Side-chain preferences of a nanobody modelled against a Parcubacteria endonuclease

The starting design is a nanobody (VHH) that rests its three CDR loops and part of its framework against a strand and neighboring loops of the target, an endonuclease from the unclassified Parcubacteria group. All structures and binding effects described here are computed, and only experiment could confirm them.

Target sequence: MYTVYIIQSVQDNSYYIGQTKNLEKRMAEHNRGLNRSTKSRGPWKLVYQREFSTRKESYKEEQRLKSFKKRSSLERIIHSGVEK

Starting nanobody: QVQLQESGGGLVQAGGSLRLSCAASGRTFSIEAMAWFRQTPGKEREFVAAIILPNDPTLYADSVKGRLTISRGNAKNTVSLQMNVLKPDDTAVYYCAAADLSRPVSSDYWGQGTQVTVSS

Predicted starting complex, target first:
Amino acid sequence: MYTVYIIQSVQDNSYYIGQTKNLEKRMAEHNRGLNRSTKSRGPWKLVYQREFSTRKESYKEEQRLKSFKKRSSLERIIHSGVEK
Amino acid sequence: QVQLQESGGGLVQAGGSLRLSCAASGRTFSIEAMAWFRQTPGKEREFVAAIILPNDPTLYADSVKGRLTISRGNAKNTVSLQMNVLKPDDTAVYYCAAADLSRPVSSDYWGQGTQVTVSS
Repeated sequence: MYTVYIIQSVQDNSYYIGQTKNLEKRMAEHNRGLNRSTKSRGPWKLVYQREFSTRKESYKEEQRLKSFKKRSSLERIIHSGVEK
Repeated sequence: QVQLQESGGGLVQAGGSLRLSCAASGRTFSIEAMAWFRQTPGKEREFVAAIILPNDPTLYADSVKGRLTISRGNAKNTVSLQMNVLKPDDTAVYYCAAADLSRPVSSDYWGQGTQVTVSS
């Protein structure tokens, strides 16, 4: 299973979008400063997750989430708990 | 189900020091991070410092590095903010926050705030 996720910085409320096969391990890495891209903006909260059976599907969703130009569009997905 | 109480605020002259405390009570077992924020009227809440449990990594806003220090307090579920070499720009209401990092932002807990005023 491939998980697309959004995490939100406790510091500045900014978002980071990623995908992983092990969400629990990846969240621990973000919050223990093991990811260079995210270590300086921790702590991180998990605010969205969605599982996919294939890497192709998860990549498409990750790119879709990253393509939003307005923060409010991304926040609607996060707050609605968007299901497919 | 988690309550936060800040204390230690007050009026201090520039260059002085204050120590803020925040005590968490209630169902605190899920709390994975605690933080300090500050806010001046008409501005958005600004991050100051955070501590991430259990290994206690600390994080600071650039504007306070070297002057403010977050640490665990003497009591369980307490954090402190040691504030040294205070400047008038540090005048704000200081809020304690606590988070379960596996839950949404709406689940974060906030204290009522404590006023810090730094006079020139």

Numbering is sequential along each chain and follows no antibody scheme. Binder residues A33, A50, I52, L59 and L101 gather around target P43, while framework residues F37 and F47 meet target V10 and Q11, respectively. In CDR3, L101 forms a main-chain hydrogen bond with target L46, and D108 forms a salt bridge with target K45. Each mutant is compared with its parent, the best design up to that point.

The first mutant, N55S/P57Y/V105I, is predicted to boost binding greatly. In CDR2, P57 has no lasting contact, whereas the tyrosine lies against target R32 and G33, and nearby L59 gains target S40. S55 only grazes target R32, as the asparagine does, and I105 in CDR3 keeps the valine's contacts with target Q8 and K45. The added aromatic surface is a plausible source of the gain, although the mutations are not separated here. All three are carried forward.

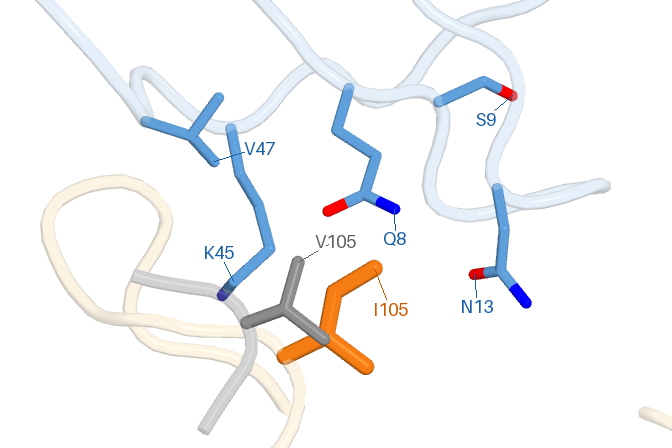
V105I is shown with target Q8, S9, N13, K45 and V47, with the old side chain gray, the new one orange and target residues blue. These views use one predicted model apiece and draw its polar contacts as dashes; only those that persist from model to model count as bonds in the text.

I52V/Y57Q/L101E is computed to be highly unfavorable. In the parent, I52 touches target N31 and P43, Y57 covers target R32 and G33, and L101 adjoins target P43. The mutant has no reliable pose, perhaps because all three changes remove nonpolar surface.

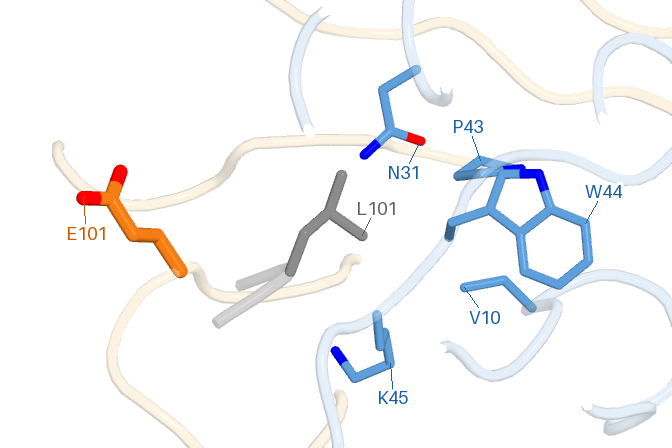
L101E is overlaid on the parent's pose near target P43, W44 and K45.

The CDR1 mutation A33V leaves predicted binding essentially unchanged. Valine meets target P43 as alanine does, while binder L59 loses target S40 and binder L101 loses target P43. The larger side chain seems to fit without adding anything, and alanine stays.

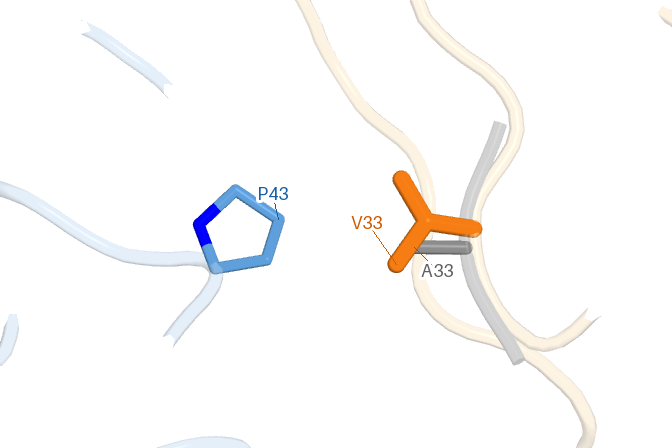
A33V is shown beside target P43.

Y57T/D100I/L101D is predicted to diminish binding sharply. It removes the ring lying on target R32 and G33 and alters both D100 and L101, which make backbone hydrogen bonds to target K45 and L46, respectively. No dependable placement emerges, and the loss cannot be assigned to any one mutation.

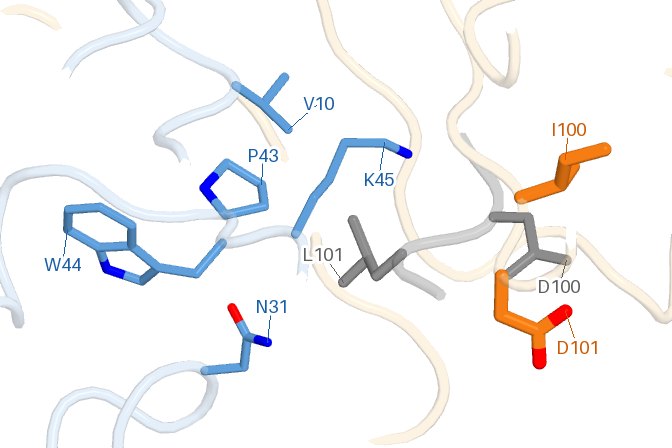
L101D and D100I are overlaid on the parent's pose near target P43, W44 and K45.

Within CDR2, S55F/Y57R/L59I is computed to be very unfavorable. The nanobody adopts a different pose, in which F55 has no stable partner and I59 meets target L34 and K39 instead of S40, G42 and P43. R57 gives up the tyrosine's packing and lies near target R36, where the like charges may repel.

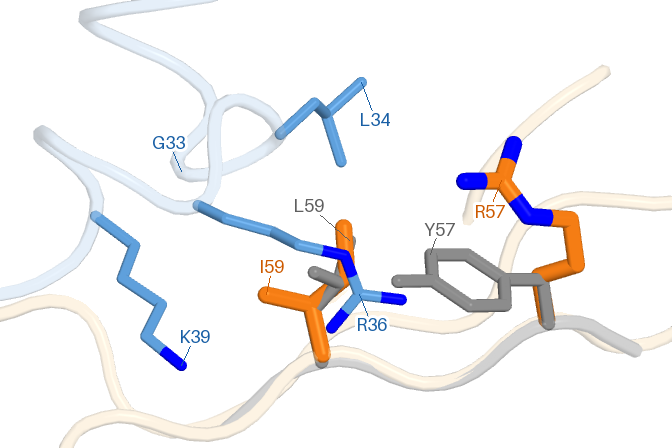
L59I and Y57R appear with target G33, L34, R36 and K39, with the parent overlaid on the new pose.

The single mutation L101M is predicted to diminish binding. Methionine lies against target W44 and K45, without the leucine's contact with target P43 or its main-chain bond to target L46. Framework F37 also loses target V10. Since both side chains are nonpolar, shape appears to matter: the branched leucine may seat the backbone better than the flexible methionine.

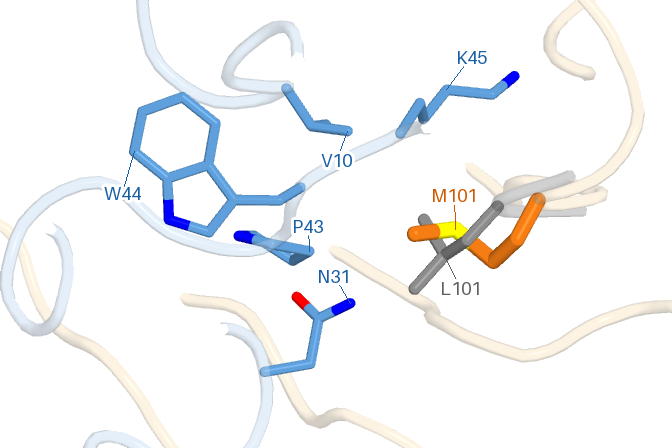
L101M is shown among target V10, N31, P43, W44 and K45.

At the same position, L101D is computed to be strongly unfavorable. The leucine's packing and backbone pairing give way to a complex that cannot be modelled with confidence. A carboxylate is costly to strip of water, and the ring of target P43 would offer it little in return.

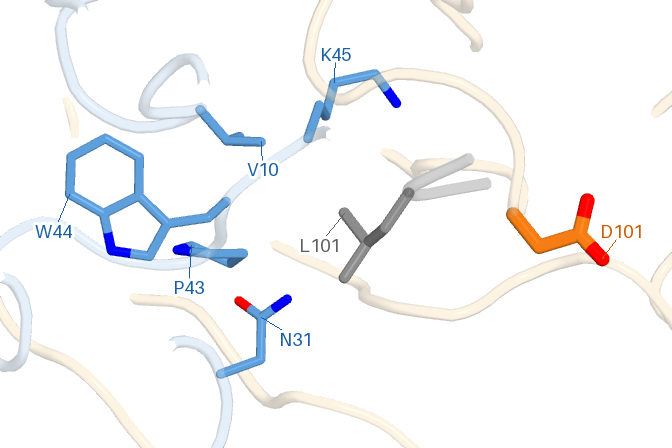
L101D is superimposed on the parent's pose beside target V10, P43 and K45.

L101E, whose side chain is one methylene longer, is also predicted to diminish binding greatly. Again no reliable pose is found. Extra reach evidently does not make an acid a substitute for leucine, even with the positive target K45 nearby.

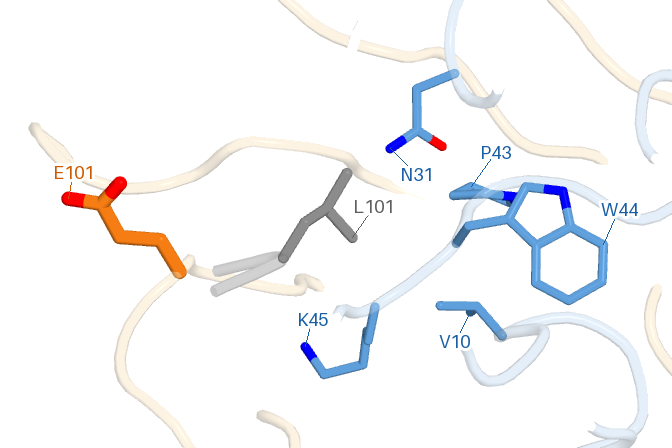
L101E is superimposed on the parent's pose beside target N31, P43 and K45.

Back in CDR2, Y57N is computed to be highly unfavorable. With the tyrosine gone from target R32 and G33, the nanobody's placement becomes uncertain. Glycine leaves the target backbone open to a flat ring, and a small polar amide probably cannot cover that surface.

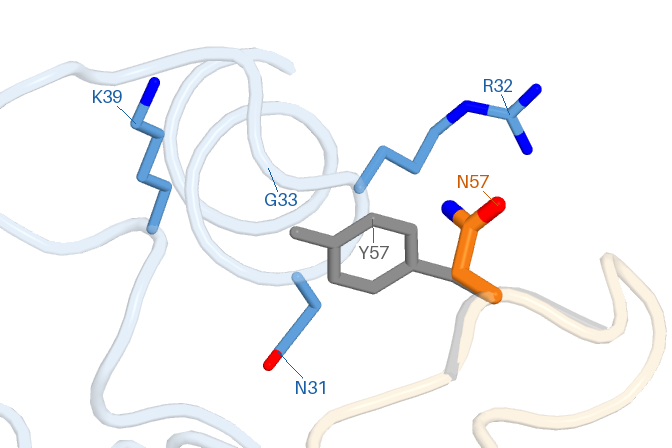
Y57N is overlaid on the parent's pose near target N31, R32, G33 and K39.

D100L, in CDR3, is computed to be roughly neutral and is not kept. Leucine only brushes target K45, and the backbone hydrogen bonds from binder positions 100 and 103 to that lysine disappear. Binder I105 leaves target Q8 and K45, while binder L101 gains target W44 and K45. These shifts may offset one another, and the aspartate seems dispensable.

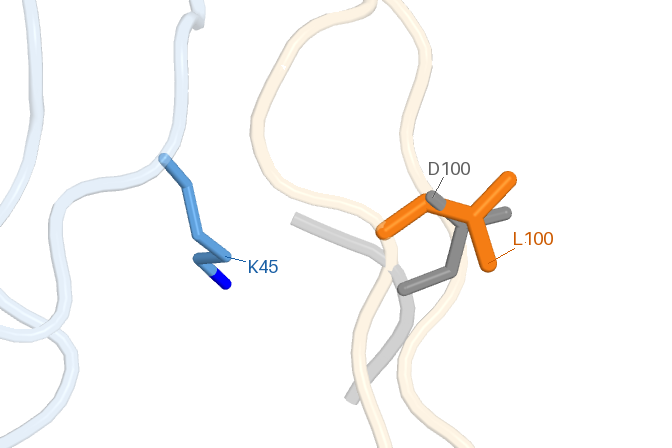
D100L is shown beside target K45.

Y57R by itself is predicted to diminish binding severely. No credible pose replaces the one in which tyrosine covers target R32 and G33. Arginine is long enough to reach, but it lacks the ring and would bring positive charge toward target R32 and K39, and either feature could contribute.

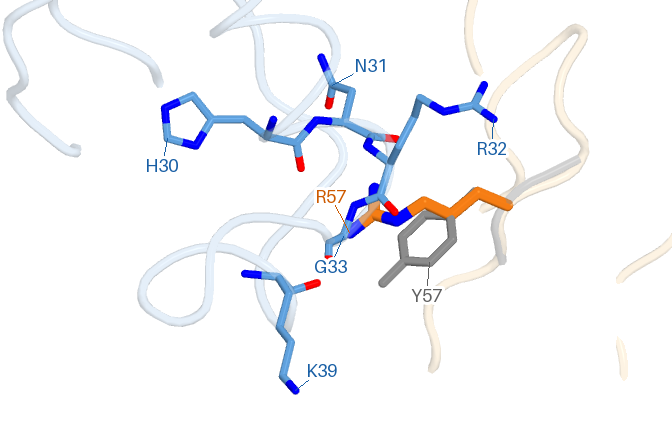
Y57R is overlaid on the parent's pose near target H30, N31, R32, G33 and K39.

The aliphatic exchanges I52L/L101V/I105V are together computed to be very unfavorable. They reshape the side chains at 52 and 101 that adjoin target P43 and restore the starting valine near target Q8 and K45. The mutant has no trustworthy pose, which suggests that hydrophobic character alone is insufficient, though the mutation responsible is unknown.

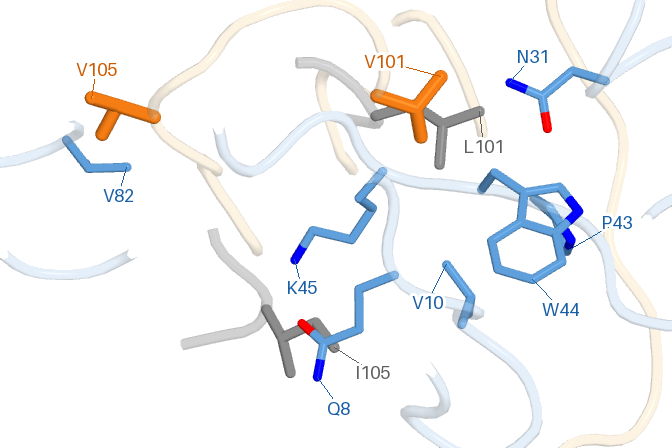
L101V and I105V are shown with target Q8, V10, P43, K45 and V82.

L59I/D100S/L101I is predicted to diminish binding. I59 keeps target G42 and P43 but loses S40, and S100 makes no lasting contact. I101 preserves the main-chain bond to target L46 while shifting from target P43 to K45. Elsewhere, binder A33, R103 and I105 lose their links to target P43, K45 and Q8, respectively, and binder F47, Y57 and P104 gain target P43, N31 and L46. So mixed a rearrangement points to no single cause.

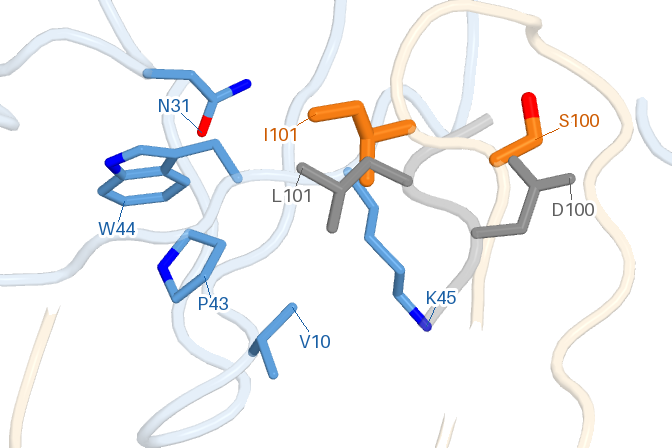
L101I and D100S are shown with target V10, N31, P43, W44 and K45.

In CDR3, I105N is computed to be favorable, and this mutant becomes the parent. The isoleucine lies against target Q8 and K45, whereas the asparagine has no persistent contact. Binder P104 now rests on target L46 and V47, and binder L101 adds target K45. Meanwhile, binder L59 loses target S40, and binder D100 and R103 lose their backbone bonds to target K45. The benefit may be indirect, with a polar residue at 105 letting the loop settle differently along the target strand.

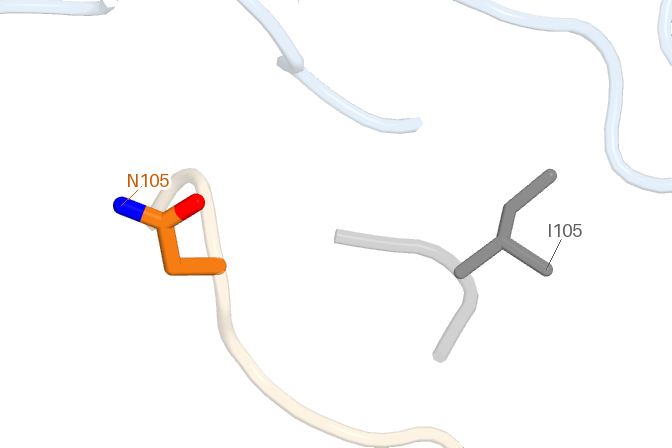
I105N is shown with the parent overlaid on the new pose and no target residue near enough to draw.

Adding A99Y is predicted to boost binding further, and the mutation is retained. This CDR3 alanine makes no regular contact, but tyrosine reaches target V10 and K45, where its ring probably suits the valine and the lysine's hydrocarbon stem. Binder S55 also settles against target R32, while a backbone hydrogen bond between binder S106 and target K45 is lost.

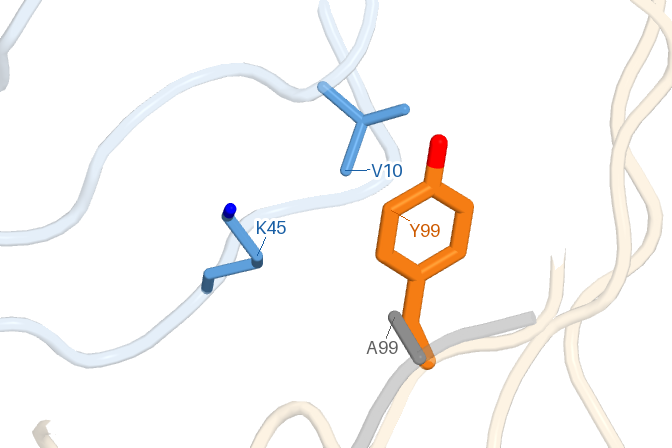
A99Y is shown with target V10 and K45.

On this new parent, S102T makes little difference to predicted binding. Serine only skims target L46, and threonine is similarly marginal against target M27 and L46. The added methyl group apparently buries little surface, and serine remains.

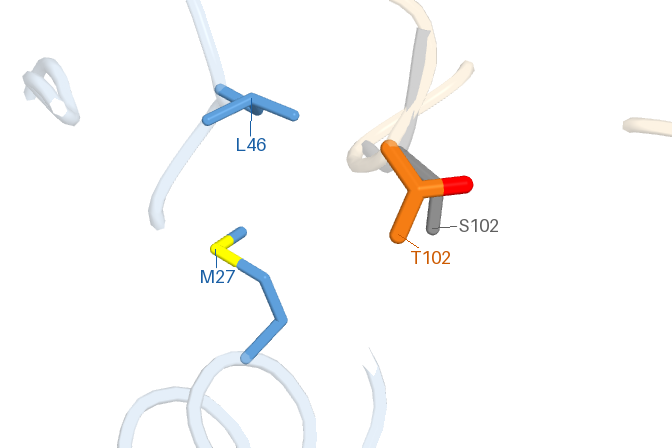
S102T is shown with target M27 and L46.

L101E, now in the presence of Y99 and N105, is computed to be strongly unfavorable once more. The parent's leucine contacts target P43 and K45 and pairs with the backbone of target L46, while the glutamate mutant cannot be placed reliably. The other CDR3 changes do not appear to relieve the dependence on this position.

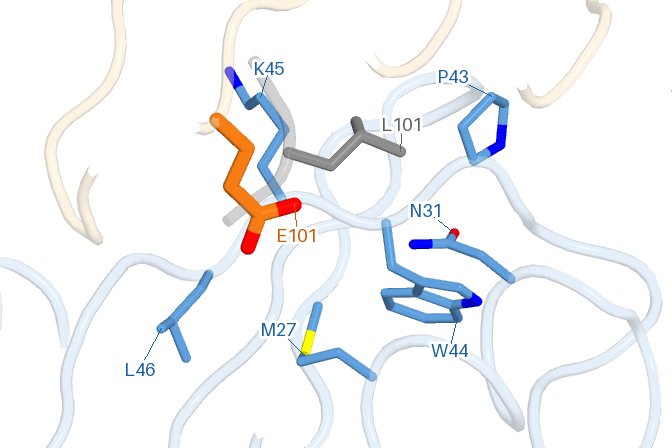
L101E is shown among target M27, N31, P43, W44, K45 and L46.

For R103N, the computed effect is about neutral, and arginine is kept. Either residue makes only glancing contact with target L46, so the length and charge of this CDR3 side chain seem to count for little.

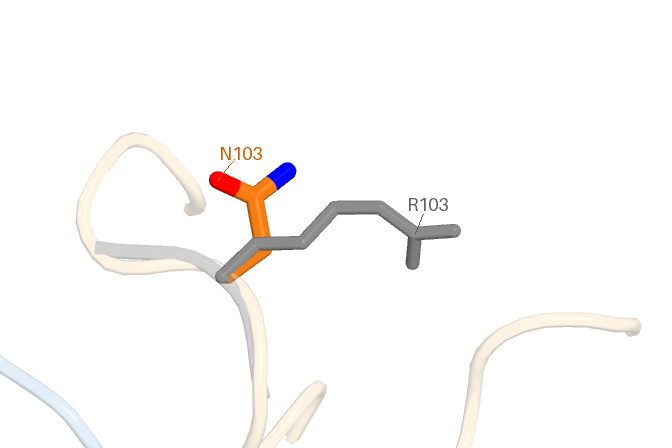
R103N is shown with no target residue near enough to draw.

In CDR2, S55G is predicted neither to boost nor to diminish binding appreciably, and the parent stands. Glycine gives up the serine's contact with target R32, which suggests that this contact contributes little.

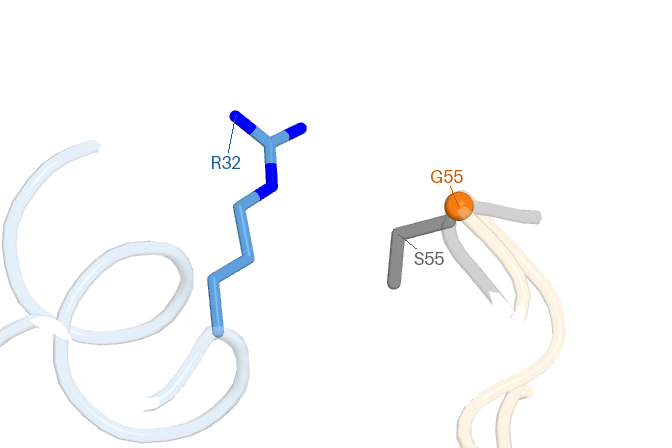
S55G is shown beside target R32.

The best design overall carries N55S/P57Y/A99Y/I105N. Its interface is modelled with confidence, and it is predicted to bind far better than the starting nanobody.

Final nanobody: QVQLQESGGGLVQAGGSLRLSCAASGRTFSIEAMAWFRQTPGKEREFVAAIILPSDYTLYADSVKGRLTISRGNAKNTVSLQMNVLKPDDTAVYYCAAYDLSRPNSSDYWGQGTQVTVSS

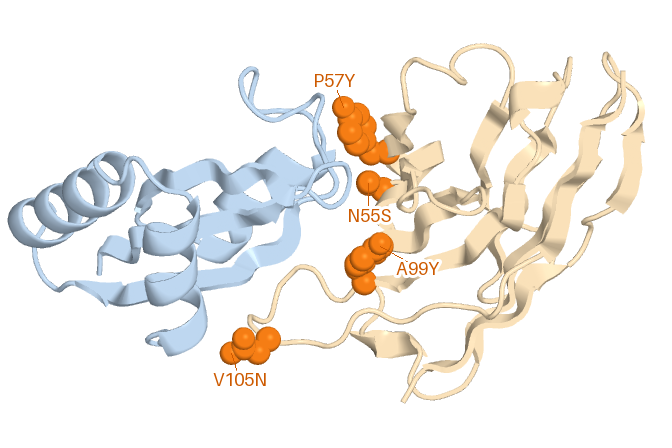
The whole final complex is shown with the target pale blue, the binder pale orange and the side chains that differ from the start as orange spheres.

Against this target, the predictions favor a closely fitted nonpolar cluster around target P43, supplied by binder A33, A50, I52, L59 and L101. Leucine is the preferred residue among those tried at 101, where it combines packing with a main-chain bond to target L46. Tyrosine is favored at binder 57, over target R32 and G33, and at binder 99, against target V10 and K45. Asparagine does better than isoleucine at binder 105, in a loop that lays P104 on target L46 and V47. Framework F37 and F47 and the salt bridge from binder D108 to target K45 complete the interface, although no mutant tests them.

The predictions argue against an acid or methionine at binder 101 and against asparagine or arginine at binder 57. They also call for caution with combined aliphatic swaps involving binder 52, 59 and 101. Binder positions 33, 55, 100, 102 and 103 each accept the single mutation tried with little computed effect, making them the likeliest places to tolerate variation.